The surface that this nanobody covers on NrdH-redoxin, a small redox protein from Desulfosporosinus, is formed by two helical segments and the loops beside them. All that is said here about binding, structures and outcomes alike, comes from computational prediction rather than measurement.

Target sequence: MKHEVIMYTLPLCPYCARAKRFLSSKGILFTEKNILFPGHFKEMRKVTDQIGVPITVVGERILTRFSSAEYEEVFQSK

Starting nanobody: QVQLVETGGGLVQAGGSLRLSCAASGNLSSFILLGWYRQAPGKQRELVAAISLGLITDYADSVQGRFTISRDNAKNAVYLQMNSLTPEDTAVYFCNAVRVAPGGLGNLEEYWGQGTQVTVSS

Backbone model:
Amino acid sequence: MKHEVIMYTLPLCPYCARAKRFLSSKGILFTEKNILFPGHFKEMRKVTDQIGVPITVVGERILTRFSSAEYEEVFQSK
Amino acid sequence: QVQLVETGGGLVQAGGSLRLSCAASGNLSSFILLGWYRQAPGKQRELVAAISLGLITDYADSVQGRFTISRDNAKNAVYLQMNSLTPEDTAVYFCNAVRVAPGGLGNLEEYWGQGTQVTVSS
């Protein structure tokens, strides 16, 4: 079943740019939450103890940084 | 390593004001988020106020309109002005700072101060 995709990001973050490009190239819709808005950072801290961006939340999966292998595994159409 | 040191806590009567200061050993202009958290006895630590590098602020509902967070990069400090204090504001207040880690790939570093006690008597 498809899940809402939320990505917590910063401007000028290389891994964030790569993660966004990956999702866009696959036609996957996502909500971007820039953590320069402190409310978005507060949300991110509630869902993970990880300290870094991007954080991509899809269902119960939480993806940190960017690994093309991990993203391919998670976002395969199955 | 960055160290954060809070000052300005103490005992104050209800209705009074305090100004908390947080001095950093590093350059505050490198921090993307700065904030004040508080923890009352038996409660979880909660965000009180935060300010981003872009000067976007967020406040807990319970302090909105009474507290003001600010940053002064020239003095390398962040402040919390607390007005109209009530006994419910009694807590240990912690300074928090977040920056992009050296290497710049999206990793963040988070720093906490030791805390300063604020006690508001009726």
């Amino acid at each position: 079943m498809k899940h809402e995709v939320i990505m917590y990001t910063l401007p000028l973050c290389p891994y964030c740019a790569r993660a966004k490009r990956f999702l866009s190239s696959k036609g996957i819709l996502f909500t971007e939450k820039n953590i320069l808005f402190p409310g978005h950072f507060k949300e991110m801290r509630k869902v993970t103890d990880q300290i870094g961006v991007p954080i991509t939340v899809v269902g119960e999966r939480i993806l940190t940084r960017f690994s093309s292998a991990e993203y391919e595994e998670v976002f395969q159409s199955k | 390593q960055v160290q954060l040191v809070e000052t300005g806590g103490g005992l104050v009567q209800a209705g009074g004001s305090l100004r908390l200061s947080c001095a950093a050993s590093g350059n505050l202009s490198s921090f993307i988020l700065l904030g004040w958290y508080r923890q009352a006895p038996g409660k979880q630590r909660e965000l009180v106020a935060a300010i981003s590098l872009g000067l976007i602020t967020d406040y807990a509902d319970s302090v909105q309109g009474r507290f003001t967070i600010s940053r002064d990069n020239a003095k390398n400090a962040v402040y919390l002005q607390m007005n109209s204090l009530t006994p419910e504001d009694t807590a240990v207040y912690f300074c928090n700072a977040v920056r992009v880690a050296p290497g710049g790939l999206g990793n963040l570093e988070e720093y906490w101060g030791q805390g300063t006690q604020v006690t508001v008597s009726s």

Numbering is sequential along each chain, without an antibody numbering scheme. One target helix presents Pro38, Phe41, Lys42 and Arg45 to the binder's CDR1, CDR2 and framework, with CDR3 also reaching Phe41 and Arg45. The rest of CDR3 runs past the target's Pro14 and Tyr15, its Ile51–Val53 loop and its Arg65. Each step applies edits to the parent, the best design so far, and compares the variant with it.

## Step 1: Ser52 and Gly106

With S52R in CDR2 and G106K in CDR3, the design ranks far worse. In the parent, Ser52 hydrogen-bonds to the backbone of target Leu36, and Gly106 makes a backbone-to-backbone hydrogen bond with target Val53. Long, positive side chains may not fit so close to the target's main chain, but the variant has no reliable pose in which to check this.

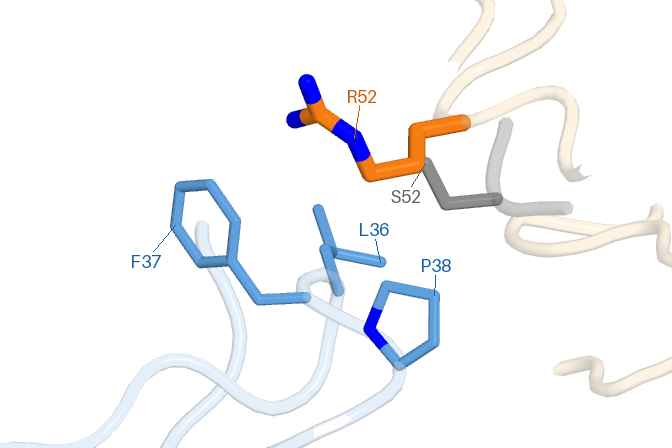
S52R beside target Leu36, Phe37 and Pro38, with the old side chain gray, the new one orange and target residues blue. Here and below, any dashes link polar atoms that lie close in one sampled model; the description keeps to bonds found in a majority of the models.

## Step 2: Ala50, Asn96 and Gly106

The combination A50G, N96I and G106F ranks worse. It removes the CDR2 methyl group that rests on target Pro38, replaces an asparagine that grazes target Arg45, and puts a ring at the position bonded to target Val53. Lost packing and crowding are both plausible, though the variant's placement is uncertain.

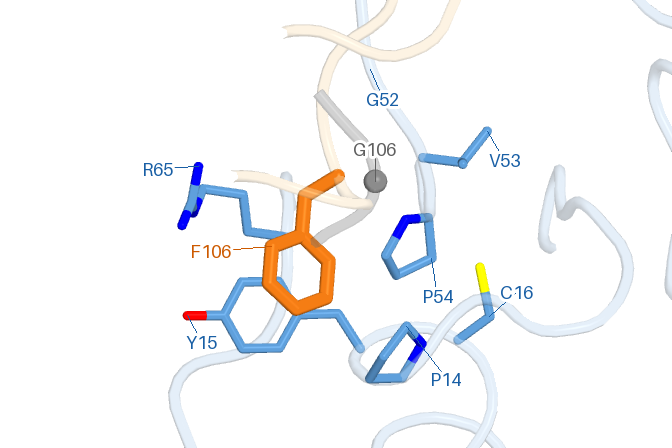
G106F, with the variant laid onto the parent's pose, near target Pro14, Tyr15, Val53 and Arg65.

## Step 3: Thr57 and Leu105

T57W and L105F together also rank worse. Thr57 in CDR2 has no lasting contact, whereas Leu105 in CDR3 lies against target Pro14 and Tyr15. Phenylalanine could in principle stack on those rings, but no dependable pose emerges to support that idea.

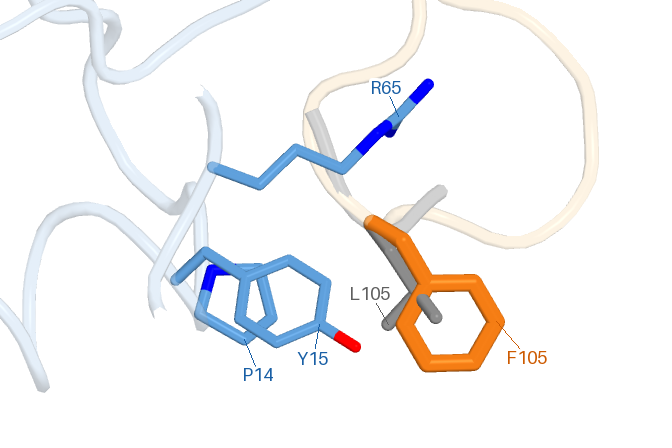
L105F with target Pro14, Tyr15 and Arg65.

## Step 4: Ser30 and Leu105

Pairing S30R with L105G leaves the ranking about the same, so the parent stays. Position 30 in CDR1 makes no steady contact as either residue. Gly105 gives up the leucine's packing and only brushes target Tyr15, Val53 and Arg65, which suggests that the leucine side chain is dispensable.

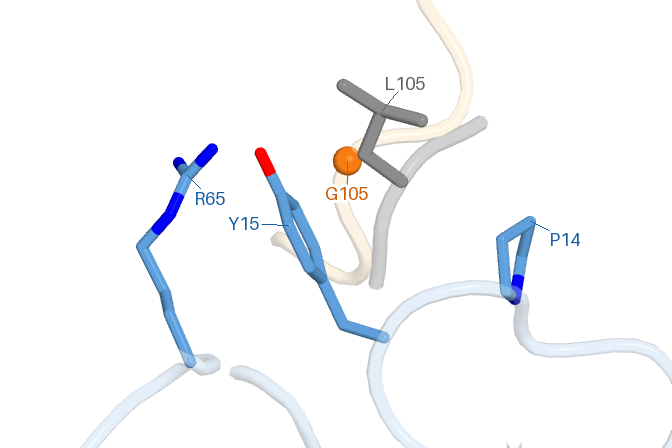
L105G with target Pro14, Tyr15 and Arg65.

## Step 5: Leu105 and Asn107

L105G with N107Q ranks better, and both edits pass into the new parent. Gly105 again touches the target only lightly. Gln107 loses the asparagine's hydrogen bond to target Arg65 and merely skims that residue, Ile51 and Gly52. These contacts do not explain the gain.

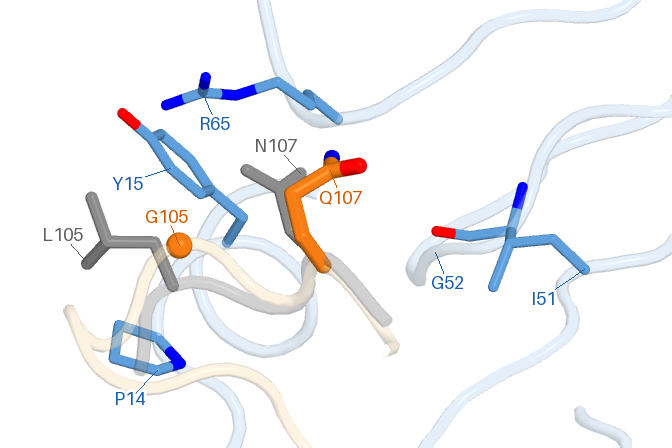
L105G and N107Q near target Pro14, Tyr15, Ile51, Gly52 and Arg65.

## Step 6: Ala50, Val100 and Gln107

The edits A50T, V100P and Q107D give a design that ranks better, and all three are kept. Asp107 forms a salt bridge with target Arg65, supplying a negative charge that neither amide could. Thr50 still rests on target Pro38, while Pro100 in CDR3 gives up the valine's faint contact with target Leu10.

The interface shifts elsewhere too. Binder Asp58 now packs against target Lys42, the backbone of binder Tyr59 hydrogen-bonds to that lysine, and Gly105 gains a backbone bond with target Tyr15. In exchange, binder Leu33, Ser52 and Val98 lose their links to target Pro38, Leu36 and Phe41, respectively. The salt bridge is an attractive explanation, but the credit belongs to the set.

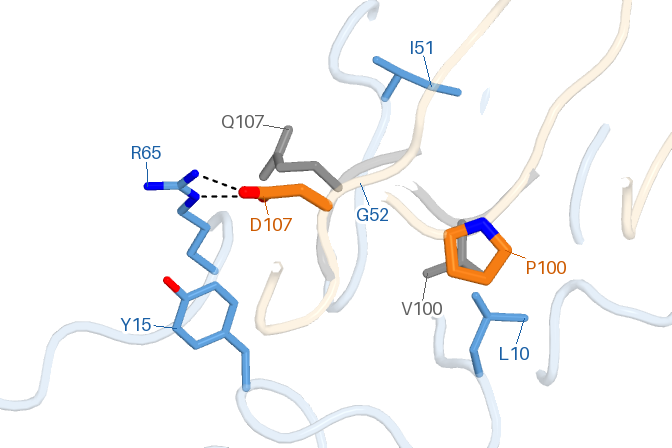
Q107D and V100P with target Leu10, Tyr15, Ile51, Gly52 and Arg65.

## Step 7: Ser52 and Ile56

S52Y with I56V ranks far worse. Both CDR2 residues lie against target Pro38 in the parent, and Ile56 also covers target Phe37. No trustworthy pose results. As with arginine earlier, a large residue at 52 may lack room, while the shorter valine may cover the target less well.

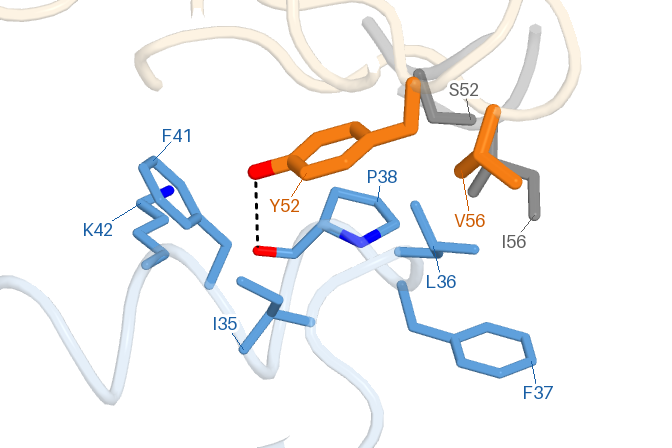
S52Y and I56V near target Leu36, Phe37, Pro38 and Phe41.

## Step 8: Ile56, Thr57 and Asn96

Introducing I56Y, T57P and N96H makes the design rank far worse. Tyr56 scarcely reaches target Pro38 and no longer packs on Phe37, and the light contacts at binder positions 57 and 96 disappear. Binder Ser52 and Leu55 pick up contacts around target Leu36, but the hydrogen bond from framework Tyr37 to target Arg45 goes, as does Asp58's packing on target Lys42. The binder seems to trade its hold on the helix for a less useful one on the adjoining loop.

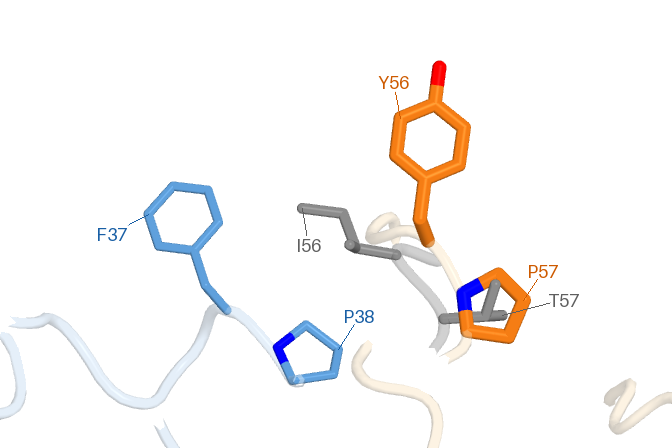
I56Y and T57P beside target Phe37 and Pro38.

## Step 9: Leu33 and Thr50

A variant carrying L33K and T50L ranks worse. Lys33 in CDR1 keeps the leucine's contact with target Phe41 and adds hydrogen bonds to the backbone of target Ile35 and Leu36. Leu50 reaches target Phe41 as well as Pro38. However, binder Tyr37 and Tyr59 lose their hydrogen bonds to target Arg45 and Lys42, so the new contacts may come at the cost of proper seating on the helix.

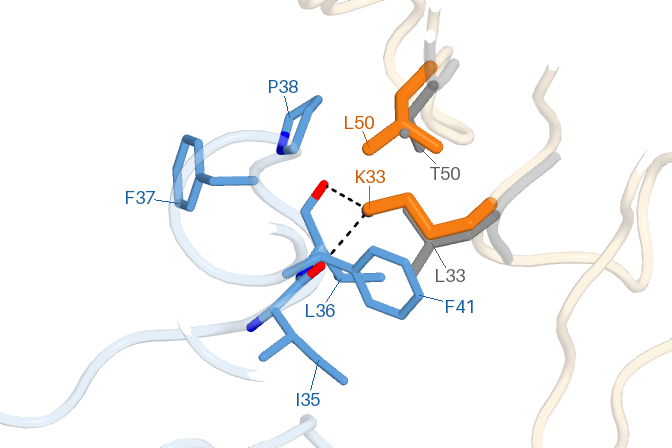
L33K and T50L with target Ile35, Leu36, Pro38 and Phe41.

## Step 10: Thr50 and Asp58

T50W combined with D58M ranks far worse. Trp50 spreads over target Pro38, Phe41 and Lys42. Met58 packs in the same region as the aspartate but, being uncharged, cannot keep its salt bridge with target Lys42, and Tyr59's backbone bond to that lysine is also lost. Extra nonpolar contact appears to be a poor substitute for these polar interactions.

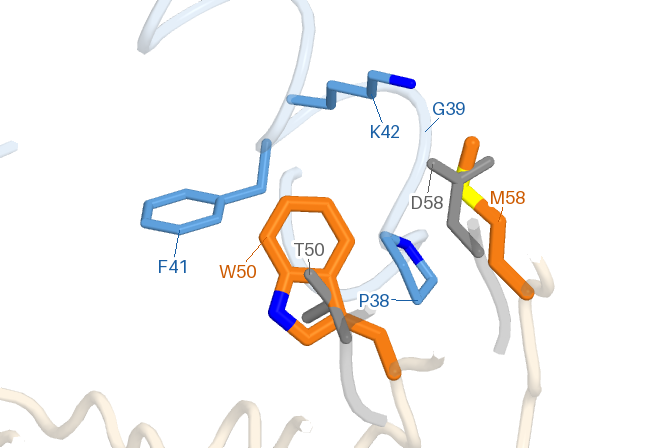
D58M and T50W against target Pro38, Gly39, Phe41 and Lys42.

## Step 11: Leu33 and Val98

After L33F and V98P, the design ranks far worse. The parent's Leu33 sits against target Phe41, and its Val98 against target Ile51. A rigid ring could crowd the first site, and proline, which lacks a backbone NH, could distort the base of CDR3. With no credible pose, both remain conjectures.

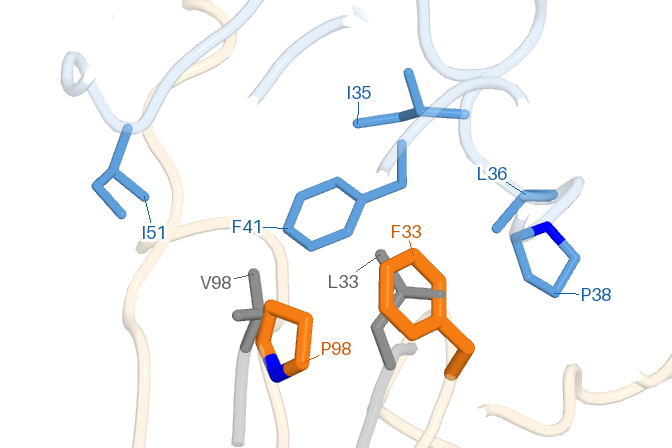
L33F and V98P near target Leu36, Pro38, Phe41 and Ile51.

## Step 12: Asp107 and Leu108

The double edit D107Y and L108Y ranks far worse. It removes the charge that pairs with target Arg65 and replaces the leucine fitted against target Ile51 and Gly52. The variant cannot be placed with confidence; the lost charge, the added bulk or both may be responsible.

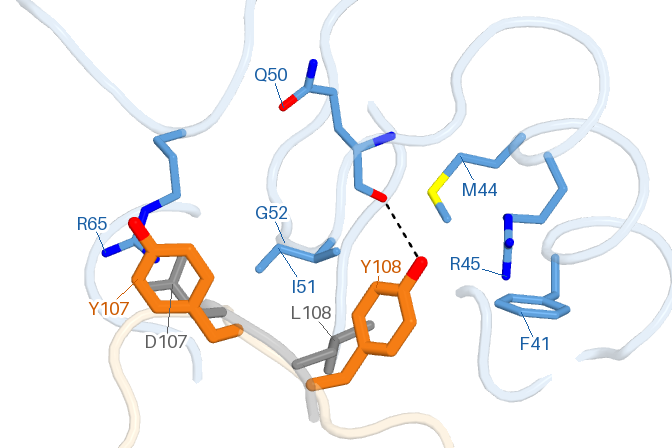
L108Y and D107Y with target Arg45, Ile51, Gly52 and Arg65.

## Step 13: Leu34 and Ala101

With L34V in CDR1 and A101V in CDR3, the design ranks better and becomes the parent. Neither position makes steady contact with the target, before or after, but neighboring Leu33 regains its packing on target Pro38. The effect is presumably indirect, perhaps through the valines' influence on loop shape, and cannot be assigned to either edit.

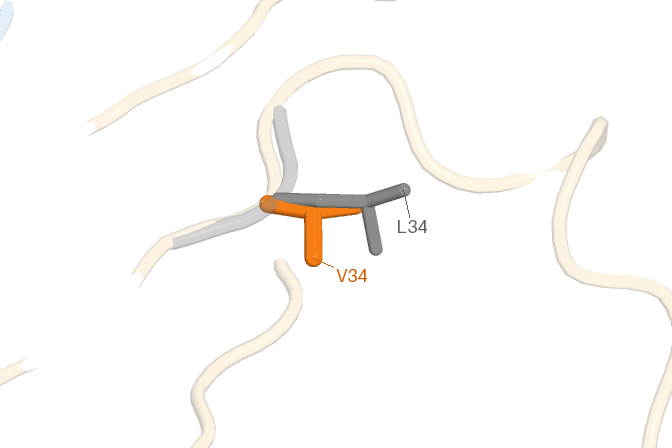
L34V, with no target residue close enough to be drawn.

## Step 14: Thr50 and Ile56

T50A together with I56F ranks worse. Phe56 covers target Phe37 and Pro38 as isoleucine does, but Ala50 only grazes Pro38. Binder Ser52 and Val98 recover their starting contacts, while Asp58 stops packing on target Gly39 and Lys42, and Tyr59 loses its backbone bond. Once again, a lower rank accompanies a looser hold on target Lys42.

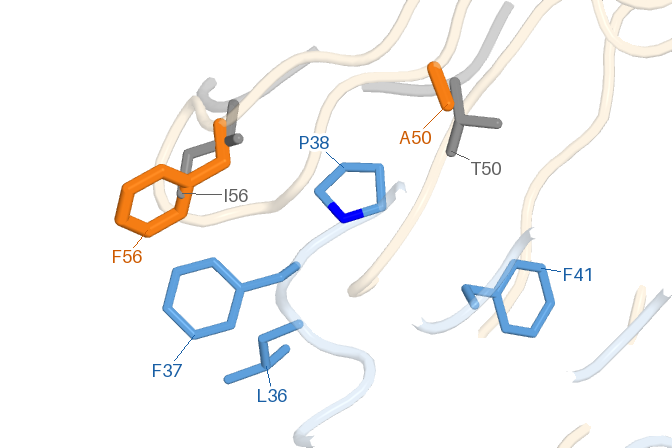
I56F and T50A beside target Leu36, Phe37, Pro38 and Phe41.

## Step 15: Ile32, Leu33 and Glu110

The trio I32M, L33F and E110W ranks far worse. In the parent, Ile32 meets target Leu10 and Leu36, Leu33 meets target Pro38 and Phe41, and Glu110 in CDR3 forms a salt bridge with target Arg45. Tryptophan cannot supply that charge, but the pose is too uncertain to show what becomes of these contacts.

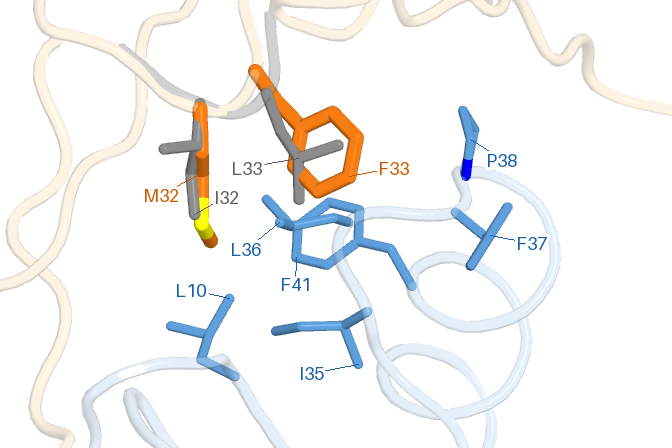
L33F and I32M near target Leu10, Leu36, Pro38 and Phe41.

## Step 16: Gly104 and Gly106

G104Q and G106V yield a variant that ranks far worse. Gln104 adds packing on target Pro14 and Tyr15 and a backbone bond with Tyr15. Val106 keeps the bond to target Val53 and packs against Leu10, Cys13 and Val53. Yet in CDR2, Asp58 loses its packing on target Gly39 and Lys42, and Tyr59 its bond to Lys42. Side chains beneath CDR3 may tilt the binder away from that helix.

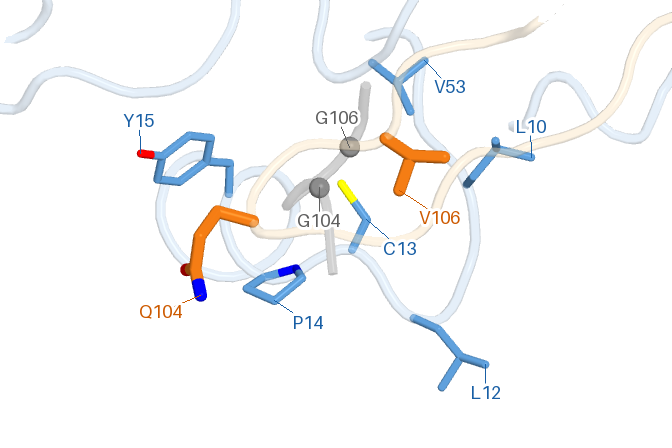
G106V and G104Q with target Leu10, Cys13, Pro14, Tyr15 and Val53.

## Step 17: Gly104 and Gly105

With G104R and G105L, the design ranks far worse. Arg104 loses the glycine's slight contact with target Tyr15, while Leu105 packs on target Pro14 and Tyr15 and retains the backbone bond. The contacts offer little explanation. Glycine allows backbone angles that other residues resist, and this loop may depend on that freedom.

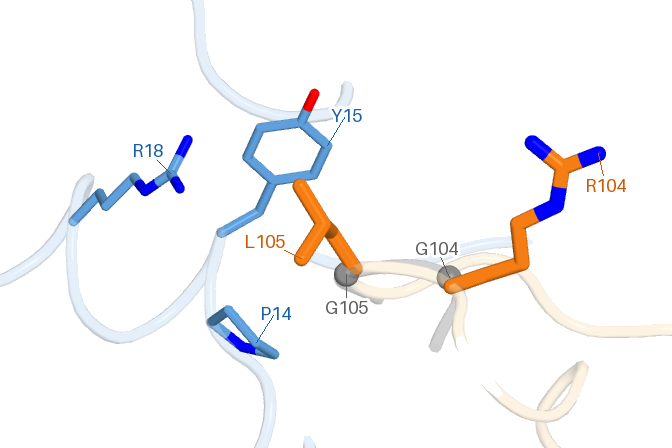
G105L and G104R near target Pro14, Tyr15 and Arg18.

## Step 18: Ile56, Asp58 and Glu110

Combining I56V, D58G and E110S ranks far worse, and the binder adopts a different pose. Val56 now lies on target Pro14 and Tyr15 instead of Phe37 and Pro38, Gly58 just reaches target Leu12, and Ser110 has no stable contact. The salt bridges to target Lys42 and Arg45 are both gone, which suggests that they help set the binder's orientation.

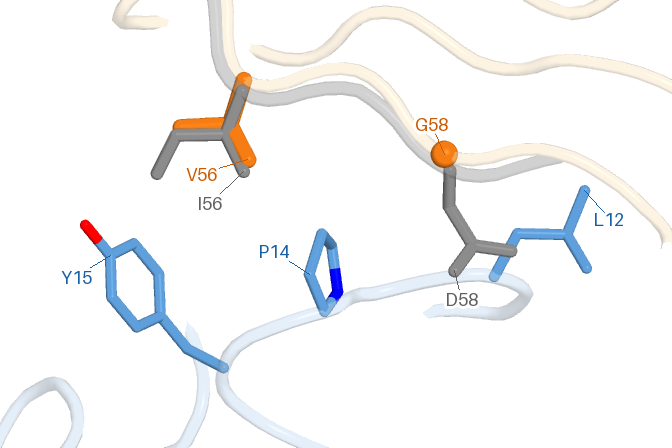
D58G and I56V, with the old binder laid onto the new pose, near target Leu12, Pro14 and Tyr15.

## What the predictions favor

The best design comes from step 13. It carries L34V, A50T, V100P, A101V, L105G and N107D, ranks far better than the start, and has a confidently predicted interface.

Final nanobody: QVQLVETGGGLVQAGGSLRLSCAASGNLSSFILVGWYRQAPGKQRELVATISLGLITDYADSVQGRFTISRDNAKNAVYLQMNSLTPEDTAVYFCNAVRPVPGGGGDLEEYWGQGTQVTVSS

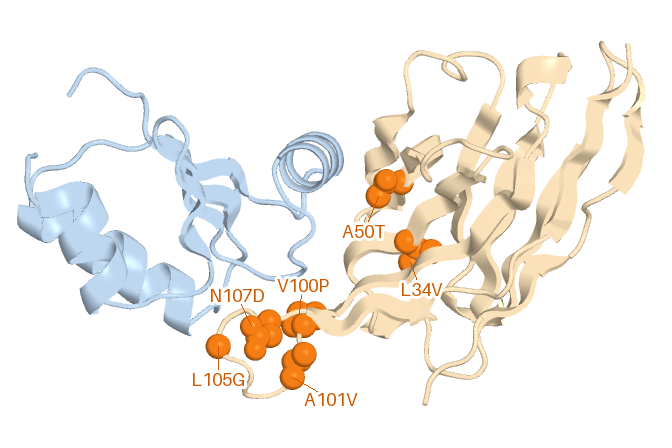
The whole final complex, with the target pale blue, the binder pale orange and side chains that differ from the start as orange spheres.

The predictions favor an acidic partner for each of three positive target residues: binder Asp58 for Lys42, Glu110 for Arg45 and Asp107 for Arg65. Hydrogen bonds from binder Tyr37 and the backbone of Tyr59 reinforce the hold on Arg45 and Lys42, and framework Leu47 packs against the lysine.

Around target Pro38, the preferred binder residues are small Thr50 and Ser52 and aliphatic Leu33 and Ile56. Binder Ile32 covers target Leu10 and Leu36, while Val98 and Leu108 cover target Ile51. CDR3 does best with glycines at 104 to 106, and the backbones of its residues 105, 106 and 108 bond to those of target Tyr15, Val53 and Ile51.

Because the edits come in groups, these preferences are inferences. The modelled results argue against removing the acidic side chains, placing bulky residues at binder positions 33, 50, 52, 56 or 106, and adding local contacts at the expense of the hold on target Lys42 and Arg45.